# Greasy Groove, Charged Rim: Designing a Binder for a 4VR Domain

How does a small protein hold a surface that is oily in the middle and strongly charged at its edge? The middle calls for side chains that shun water; the rim calls for partners that can answer positive charge. A minibinder of 64 residues has to do both with very few side chains.

The target is a 4-vinyl reductase 4VR domain-containing protein from Archaea. Every structure and every binding outcome below was computed, not observed in an experiment.

Target sequence: MESVRSYEMGYIALIAGLLDILEEANGVEVTEDMMYLNGRRRGEHIGKKLGADKDPHTAISEFITYVKPYFEIEVIKESNTRNGYVAQIHVNKCMIKEMCRNRGISIKNPLCRSTRGFIEGALAFMTGMQVAEYTSLVNWEKCQGSVEFKRKRDILGFLR

Starting binder sequence: MTIDEVRKIYKKLIKDNGFDNSDFPIDADNFTEDDLIDIADDDDVPYAMAQLAQVLLLLLKSSN

Predicted structure:
Amino acid sequence: MESVRSYEMGYIALIAGLLDILEEANGVEVTEDMMYLNGRRRGEHIGKKLGADKDPHTAISEFITYVKPYFEIEVIKESNTRNGYVAQIHVNKCMIKEMCRNRGISIKNPLCRSTRGFIEGALAFMTGMQVAEYTSLVNWEKCQGSVEFKRKRDILGFLR
Amino acid sequence: MTIDEVRKIYKKLIKDNGFDNSDFPIDADNFTEDDLIDIADDDDVPYAMAQLAQVLLLLLKSSN
């Protein structure tokens, strides 16, 4: 009857309405930047909960387990790179896309910027690396893209 | 915006979407800025609830 997902959909519907007001006041670009920062702050809080000093594979695995109620993230391929790590991903059953579909709202909206910030913030905290998430819409059921991890450089430019 | 203005907007959105204020932990009649900050930073609340608190805080900071 009732469910956590049903309540989450209610929250997202209210957020969408509030974002219309913010966009009207500040413009879309500023609102998207604000939502990215909100997401990043939340991601850093969750990264602290999950723990620091993790390699990218472990961090991704633990993060995916944590977010499963909201987003189903599938790792397609992982590889080491010259100064870091890359994971290719599919994001399935996104709660935001489900709400947008149900309410006839554009899937390109500031809420996805919050999700990007959340992923980047959590994984950056957990690994101590610079993290960039790049995801694009494939269809209503799936987004695909990558999460790129880069080691931070010290003052003298040495990779860690 | 003032807190009374933000409460009115949030309350109207709840009604317009077919919900009751009692359906949500963030109480449209009584929430404070400190309540929103606490929710936004609480590691144990649902993702979308924390995000709602963050967006309400953005409205409070808006000069419009």

On the target, L14, I15, L18, I21 and L22 supplied much of the oily strip. R41, R42, H45 and K49 formed a basic rim, R103 added another positive charge, and Y70, F71 and F118 made an aromatic patch. The binder met the strip with helices 1 and 3, and the rim mostly with the acidic stretch D41 to D44. Each trial below was compared with the working design, meaning the best one so far.

## Helix 3 and the tail that follows it

Trial 1 was the replacement L58K, late in binder helix 3. LOG variant=L58K outcome: binder likely looser than the working design. L58 had packed against the target's L22, M34 and N38; K58 kept only M34. Elsewhere, the binder's Y47 lost F71, and its Q51 lost both I15 and a hydrogen bond to S114. A likely reason is that a charged lysine is a poor substitute for leucine beside an oily residue such as L22. The working design kept L58.

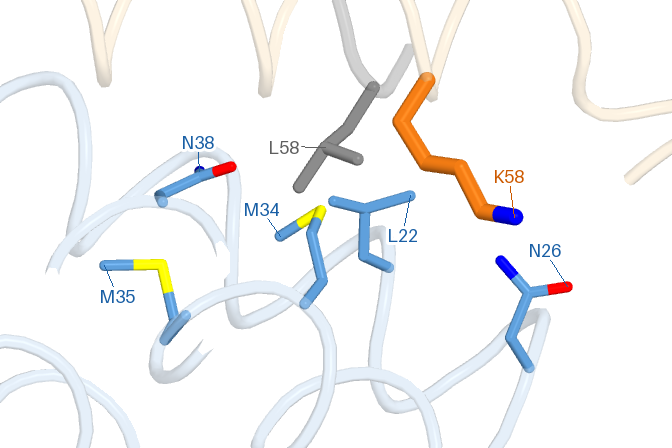
Close-up of L58K with target residues L22, N26, M34, M35 and N38; the old side chain is gray, the new one orange and the target blue. The close-ups each come from a single predicted structure, whose polar contacts are dashed; a bond that most other predictions lack is treated as absent in the text.

Trial 2 was S62I, in the loop after helix 3. Binding of the target by this binder after S62I was predicted to have improved. S62 had made no lasting contact with the target, whereas I62 packed against its L22 and A25. The backbone hydrogen bond from the binder's A40 to R42 disappeared, but the new oily contact plausibly outweighed it. I62 was carried forward.

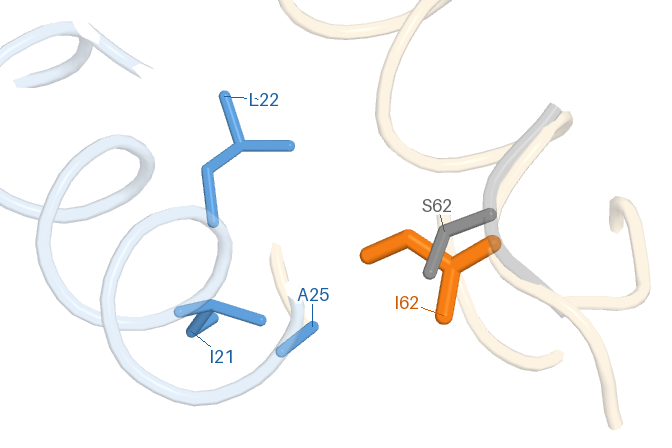
Close-up of S62I with target residues I21, L22 and A25.

Trial 3 was Y47W, near the start of helix 3. Note: Y47W was expected to leave the strength of the complex with the target unchanged. Y47 had packed against the target's Y70 and F118, and its backbone had hydrogen-bonded to E8. W47 lost that bond but packed against F71 as well as Y70 and F118. Both side chains are large and aromatic, which may be why the patch accepted either. The working design kept Y47.

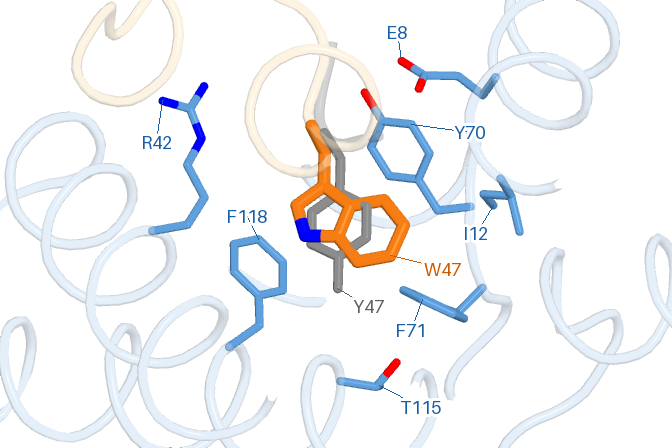
Close-up of Y47W with target residues E8, I12, R42, Y70, F71, T115 and F118.

Trial 4 was I62D, back in the tail. Here's my read on I62D: probably no real difference in affinity. The packing of I62 on the target's L22 and A25 was gone, and D62 made a hydrogen bond to N26 instead. The polar contact may have made up for the oily one, since N26 offers a polar partner close to the strip. The working design kept I62.

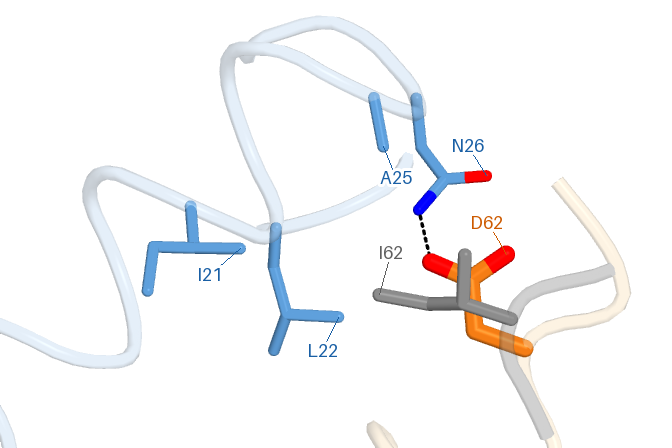
Close-up of I62D with target residues I21, L22, A25 and N26.

## The acidic corner, helix 1 and the faces of helix 3

Trial 5 was D41Y + Y47W, pairing the end of helix 2 with the aromatic position just seen. The effect of D41Y + Y47W on binding, judged against the working design, was a predicted reduction. D41 had formed a salt bridge with the target's R41 and a hydrogen bond to its H45. Y41 kept a hydrogen bond and packing with R41 but lost H45. W47 packed against Y70, M95 and F118, again without the backbone bond to E8. The binder's D44 also lost its salt bridge with K49, and its Q54 a hydrogen bond to the backbone of N38. Y47W alone had looked neutral, so suspicion falls on losing the negative charge at 41, though the pair does not prove it. Neither replacement was kept.

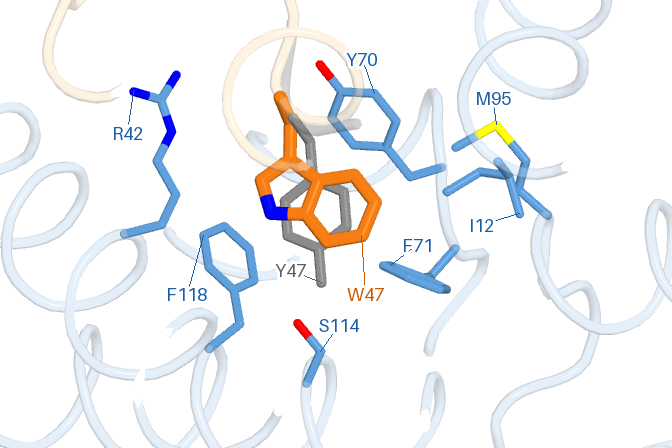
Close-up of Y47W, from the trial of D41Y + Y47W, with target residues I12, R42, Y70, F71, M95, S114 and F118.

Trial 6 was N17L + I62Q, joining the end of helix 1 to the tail. The variant's predicted binding to the target paralleled that of the working design. N17 had packed against the target's L14 and R103 and hydrogen-bonded to R103; L17 packed against A13 and L14 instead. Q62 kept L22, lost A25 and gained a hydrogen bond to N26. Each position seems to have exchanged one kind of contact for another, oily for polar or the reverse. The working design kept N17 and I62.

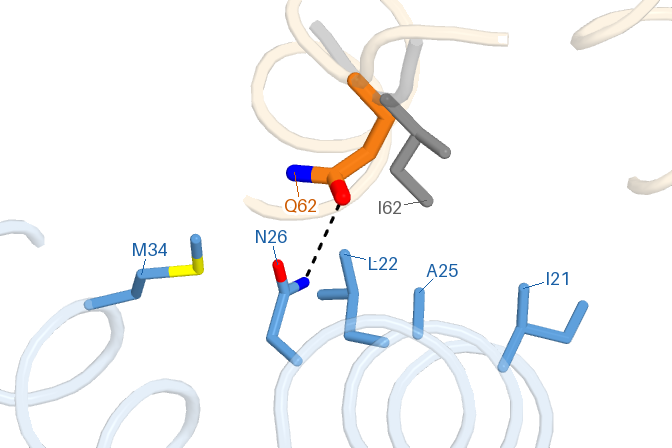
Close-up of I62Q, from the trial of N17L + I62Q, with target residues I21, L22, A25, N26 and M34.

Trial 7 was A48G + L59V, both in helix 3. LOG variant=A48G + L59V outcome: binder likely tighter than the working design. A48 had packed against the target's E8 and Y11. G48 gave up that packing but kept the backbone hydrogen bond to E8. V59 packed against L18 and L22, just as L59 had. The contacts do not explain a gain, since they only shrank, and the pair leaves the credit undivided. Both replacements were carried forward.

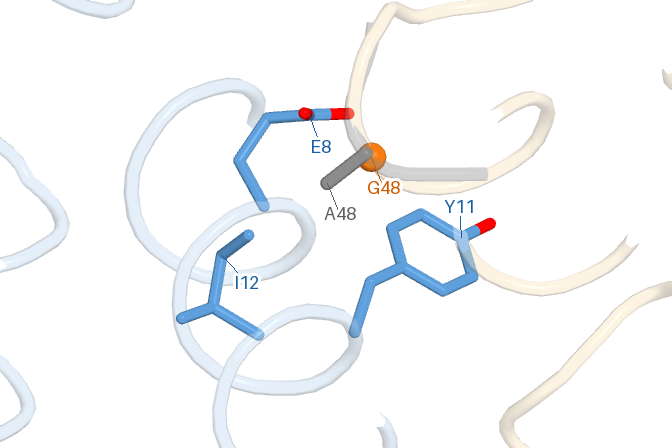
Close-up of A48G, from the trial of A48G + L59V, with target residues E8, Y11 and I12.

Trial 8 was L13N, in helix 1. Binding of the target by this binder after L13N was predicted to have deteriorated. L13 had packed against the target's G17 and L18. N13 kept G17, touched L14 and hydrogen-bonded to its backbone, but lost L18. The binder's V59 lost L18 too, while V55 gained I15. Polar asparagine probably suits this oily stretch less well than leucine, even with a new hydrogen bond. The working design kept L13.

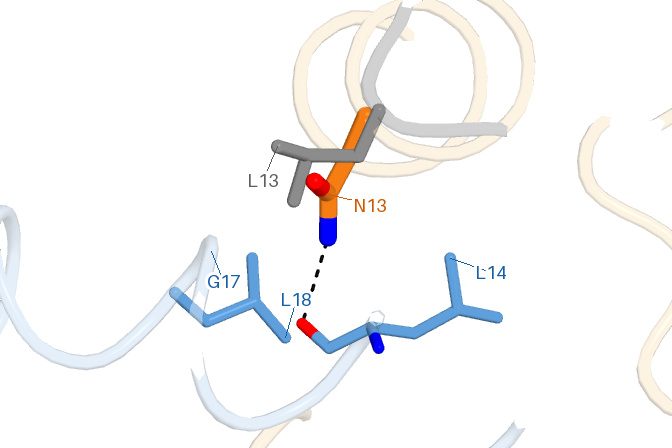
Close-up of L13N with target residues L14, G17 and L18.

## The first loop and the middle of helix 3

Trial 9 was F19D + Q51K, one replacement in the loop after helix 1 and one in helix 3. Note: F19D + Q51K was expected to weaken the complex with the target severely. F19 had packed against the target's G10 and L14; D19 held nothing steadily. K51 kept its contact with I15 and its hydrogen bond to S114, losing only M35. The larger contact loss was at 19, where a small charged side chain replaced a large oily one. That makes F19D the likelier culprit, but the pair was never separated. Neither was kept.

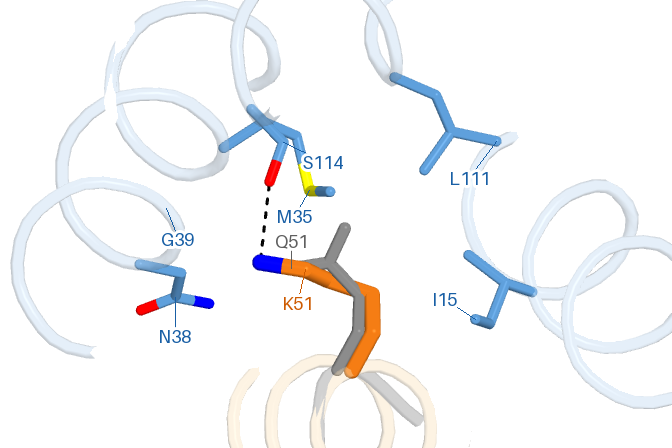
Close-up of Q51K, from the trial of F19D + Q51K, with target residues I15, M35, N38, G39, L111 and S114.

Trial 10 was N17M, at the end of helix 1. Here's my read on N17M: probably no real difference in affinity. N17 had packed against the target's R103 and hydrogen-bonded to it. M17 packed against A13 and L14, while its backbone made a hydrogen bond to R103. The binder's V55 also picked up I15. As with L17, new oily packing may have paid for the lost side-chain bond. The working design kept N17.

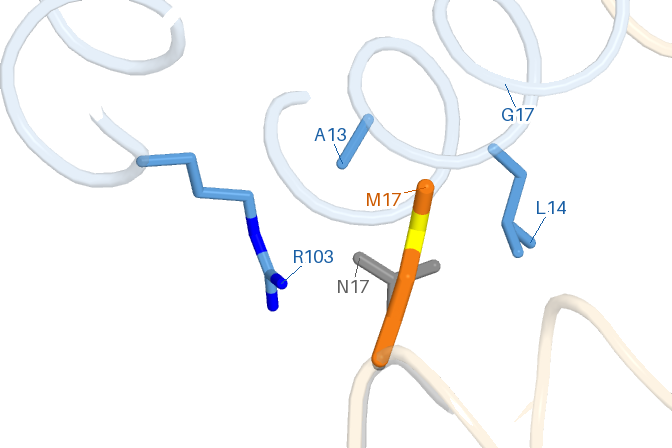
Close-up of N17M with target residues A13, L14, G17 and R103.

Trial 11 was V55L + L56V, two neighbors in helix 3. The effect of V55L + L56V on binding, judged against the working design, was a predicted reduction. V55 had packed against the target's L18 and M35, and L55 added I15 and L19. L56 had packed against L18, which V56 only grazed. The binder's Q51 lost I15. With gains at one position and losses at the other, the contacts do not settle the cause. The working design kept V55 and L56.

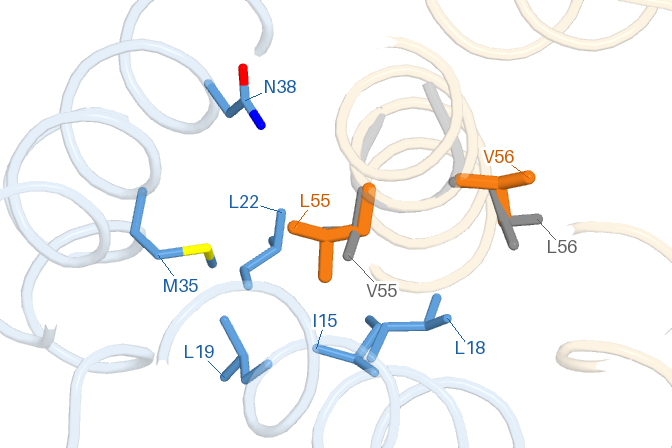
Close-up of V55L + L56V with target residues I15, L18, L19, L22, M35 and N38.

## The outer turn of helix 1 and its neighbors

Trial 12 was I9A, early in helix 1. The I9A variant's predicted binding to the target paralleled that of the working design. I9 had packed against the target's I21, and the much smaller A9 made only slight contact there. This one contact probably contributed little. The working design kept I9.

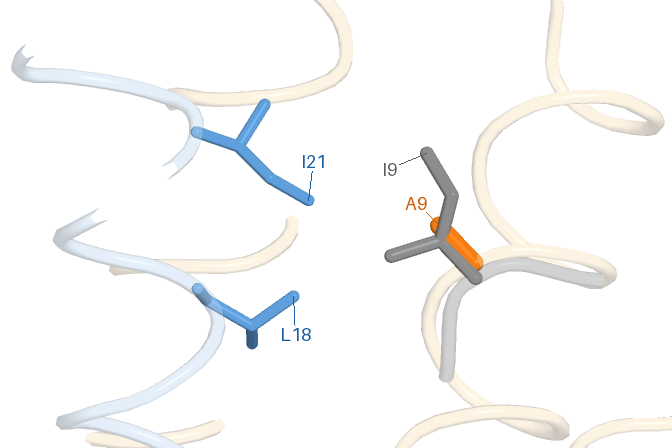
Close-up of I9A with target residues L18 and I21.

Trial 13 was N17T, at the other end of the same helix. LOG variant=N17T outcome: binder likely looser than the working design. N17 had packed against the target's R103 and hydrogen-bonded to it. T17 packed against L14 and R103, with a backbone hydrogen bond to R103. The binder's P46 gained E8 and its V55 gained I15, while L52 lost Y11. Threonine may fall between two stools here: it lacked asparagine's side-chain bond, and it is smaller and less oily than methionine or leucine. The working design kept N17.

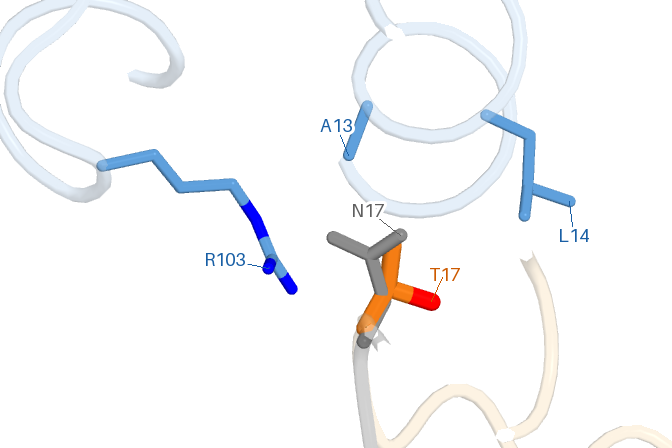
Close-up of N17T with target residues A13, L14 and R103.

Trial 14 was L13M + Q51M, one replacement in each of helices 1 and 3. Binding of the target by this binder after L13M + Q51M was predicted to have deteriorated. M13 kept the target's G17 and gained L14 but lost L18, as N13 had. Q51 had packed against I15 and M35 and hydrogen-bonded to S114; M51 gave up all three and touched N38 and G39. V59 of the binder lost L18 as well. Methionine is oily, so oiliness alone was evidently not enough, but the pair hides which position mattered. Neither replacement was kept.

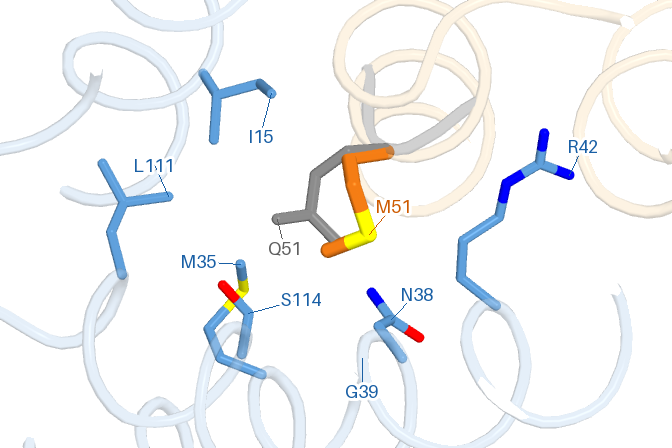
Close-up of Q51M, from the trial of L13M + Q51M, with target residues I15, M35, N38, G39, R42, L111 and S114.

## The loops beside helix 3, and its far end

Trial 15 was P25D, in the loop before helix 2. Note: P25D was expected to leave the strength of the complex with the target unchanged. P25 had packed against the target's Y11; D25 replaced that with a backbone hydrogen bond to the same residue. One modest contact seems to have stood in for another. The working design kept P25.

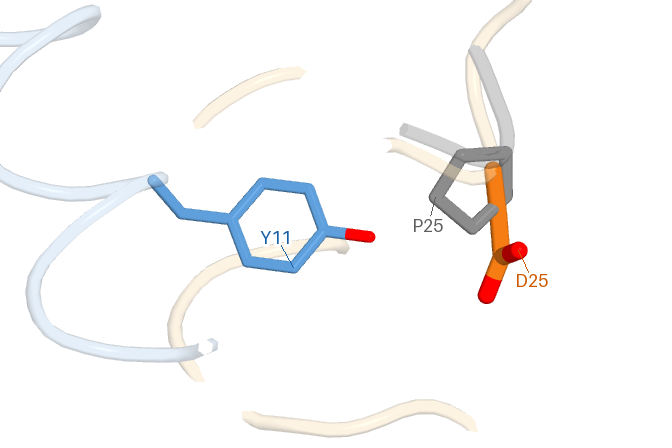
Close-up of P25D with target residue Y11.

Trial 16 was D44N + L56M, one replacement in the acidic loop and one in helix 3. Here's my read on D44N + L56M: probably no real difference in affinity. D44 had formed a salt bridge with the target's K49, and N44 still made a hydrogen bond to it. M56 only brushed L18, against which L56 had packed. The surviving polar contact may have softened the loss of charge at 44. The weakened contact at 56 resembled that of V56, so that loss alone is a doubtful explanation for trial 11. The working design kept D44 and L56.

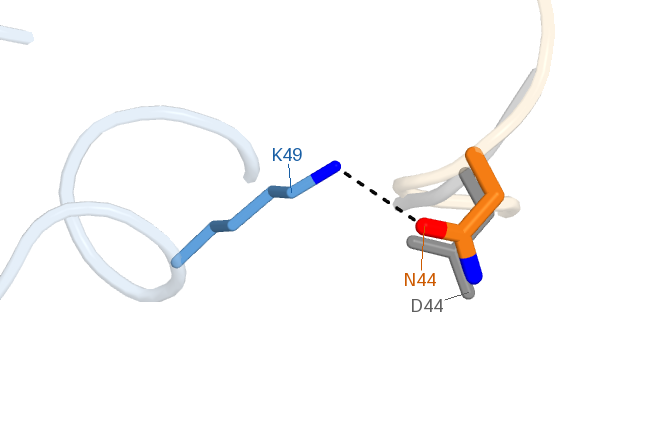
Close-up of D44N, from the trial of D44N + L56M, with target residue K49.

Trial 17 was F24M + L58N, in the loop before helix 2 and late in helix 3. The effect of F24M + L58N on binding, judged against the working design, was a predicted improvement. F24 had packed against the target's G10, Y11 and L14; M24 kept Y11 and L14. L58 had packed against L22 and M34; N58 kept L22 and hydrogen-bonded to N38. The binder's P46 gained E8 and Y70, and Y47 regained its backbone bond to E8. Against that, Q51 lost I15 and Q54 its bond to the backbone of N38. Asparagine may suit position 58 because it can pair with polar N38 while still touching L22, which K58 did not. The pair leaves the credit shared, and both were carried forward.

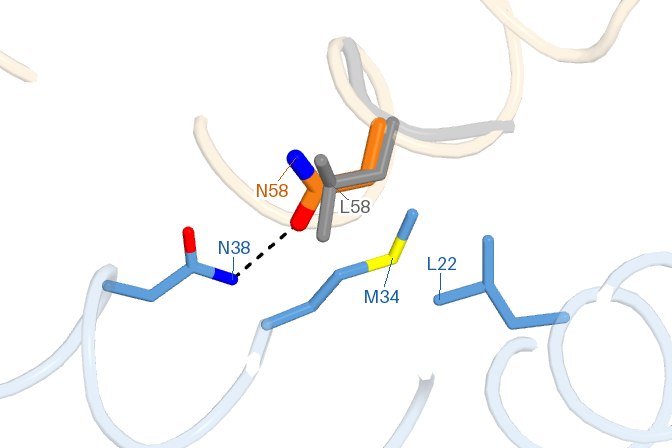
Close-up of L58N, from the trial of F24M + L58N, with target residues L22, M34 and N38.

The best design overall was therefore the one from trial 17, carrying S62I, A48G, L59V, F24M and L58N. It was predicted to bind far better than the starting design, with a confidently modelled interface.

Final binder sequence: MTIDEVRKIYKKLIKDNGFDNSDMPIDADNFTEDDLIDIADDDDVPYGMAQLAQVLLNVLKISN

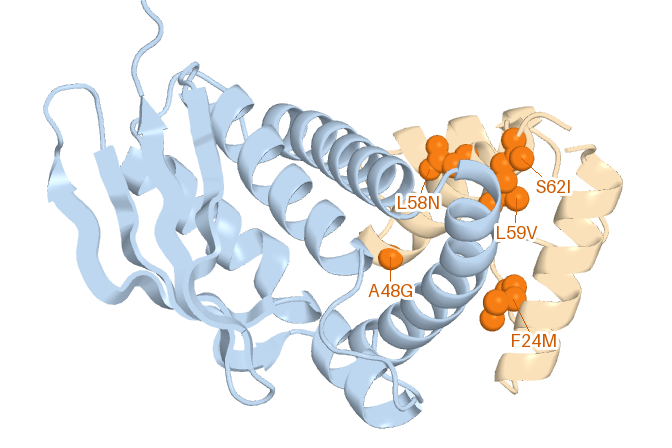
The whole final complex, with the target in pale blue, the binder in pale orange, and the side chains that differ from the start as orange spheres.

## What this target wants from a binder

The predictions favor an oily core along the target's L14, L18 and L22. At binder position 13, leucine is the safest choice: asparagine did worse alone, methionine did worse in a pair, and both lost L18. Position 19 appears to want a large oily side chain, though aspartate was tried there only alongside Q51K. Valine at 59 and methionine at 24 belong to favored pairs, so their separate worth is unknown.

Position 47 favors a large aromatic against Y70 and F118. Next to it, glycine at 48 was accepted with its backbone bond to E8 intact.

The basic rim favors acidic partners. Aspartate at 41 faces R41 and H45, and replacing it is a risk, though one seen only in a pair. At 44, asparagine also seemed tolerable opposite K49.

Some positions accept more than one chemistry. At 62, isoleucine, aspartate and glutamine all looked similar, while serine, which touched nothing, looked worse. At 17, asparagine, methionine and leucine were comparable, but threonine was not. Positions 9 and 25 were forgiving.

At 58, the predictions favor asparagine, with the doubt that it arrived with F24M, and they disfavor lysine. The evidence at 51, 55 and 56 is tangled in pairs, so keeping glutamine, valine and leucine there is the cautious course. Above all, avoid placing a charge where an oily contact is lost and no polar partner waits.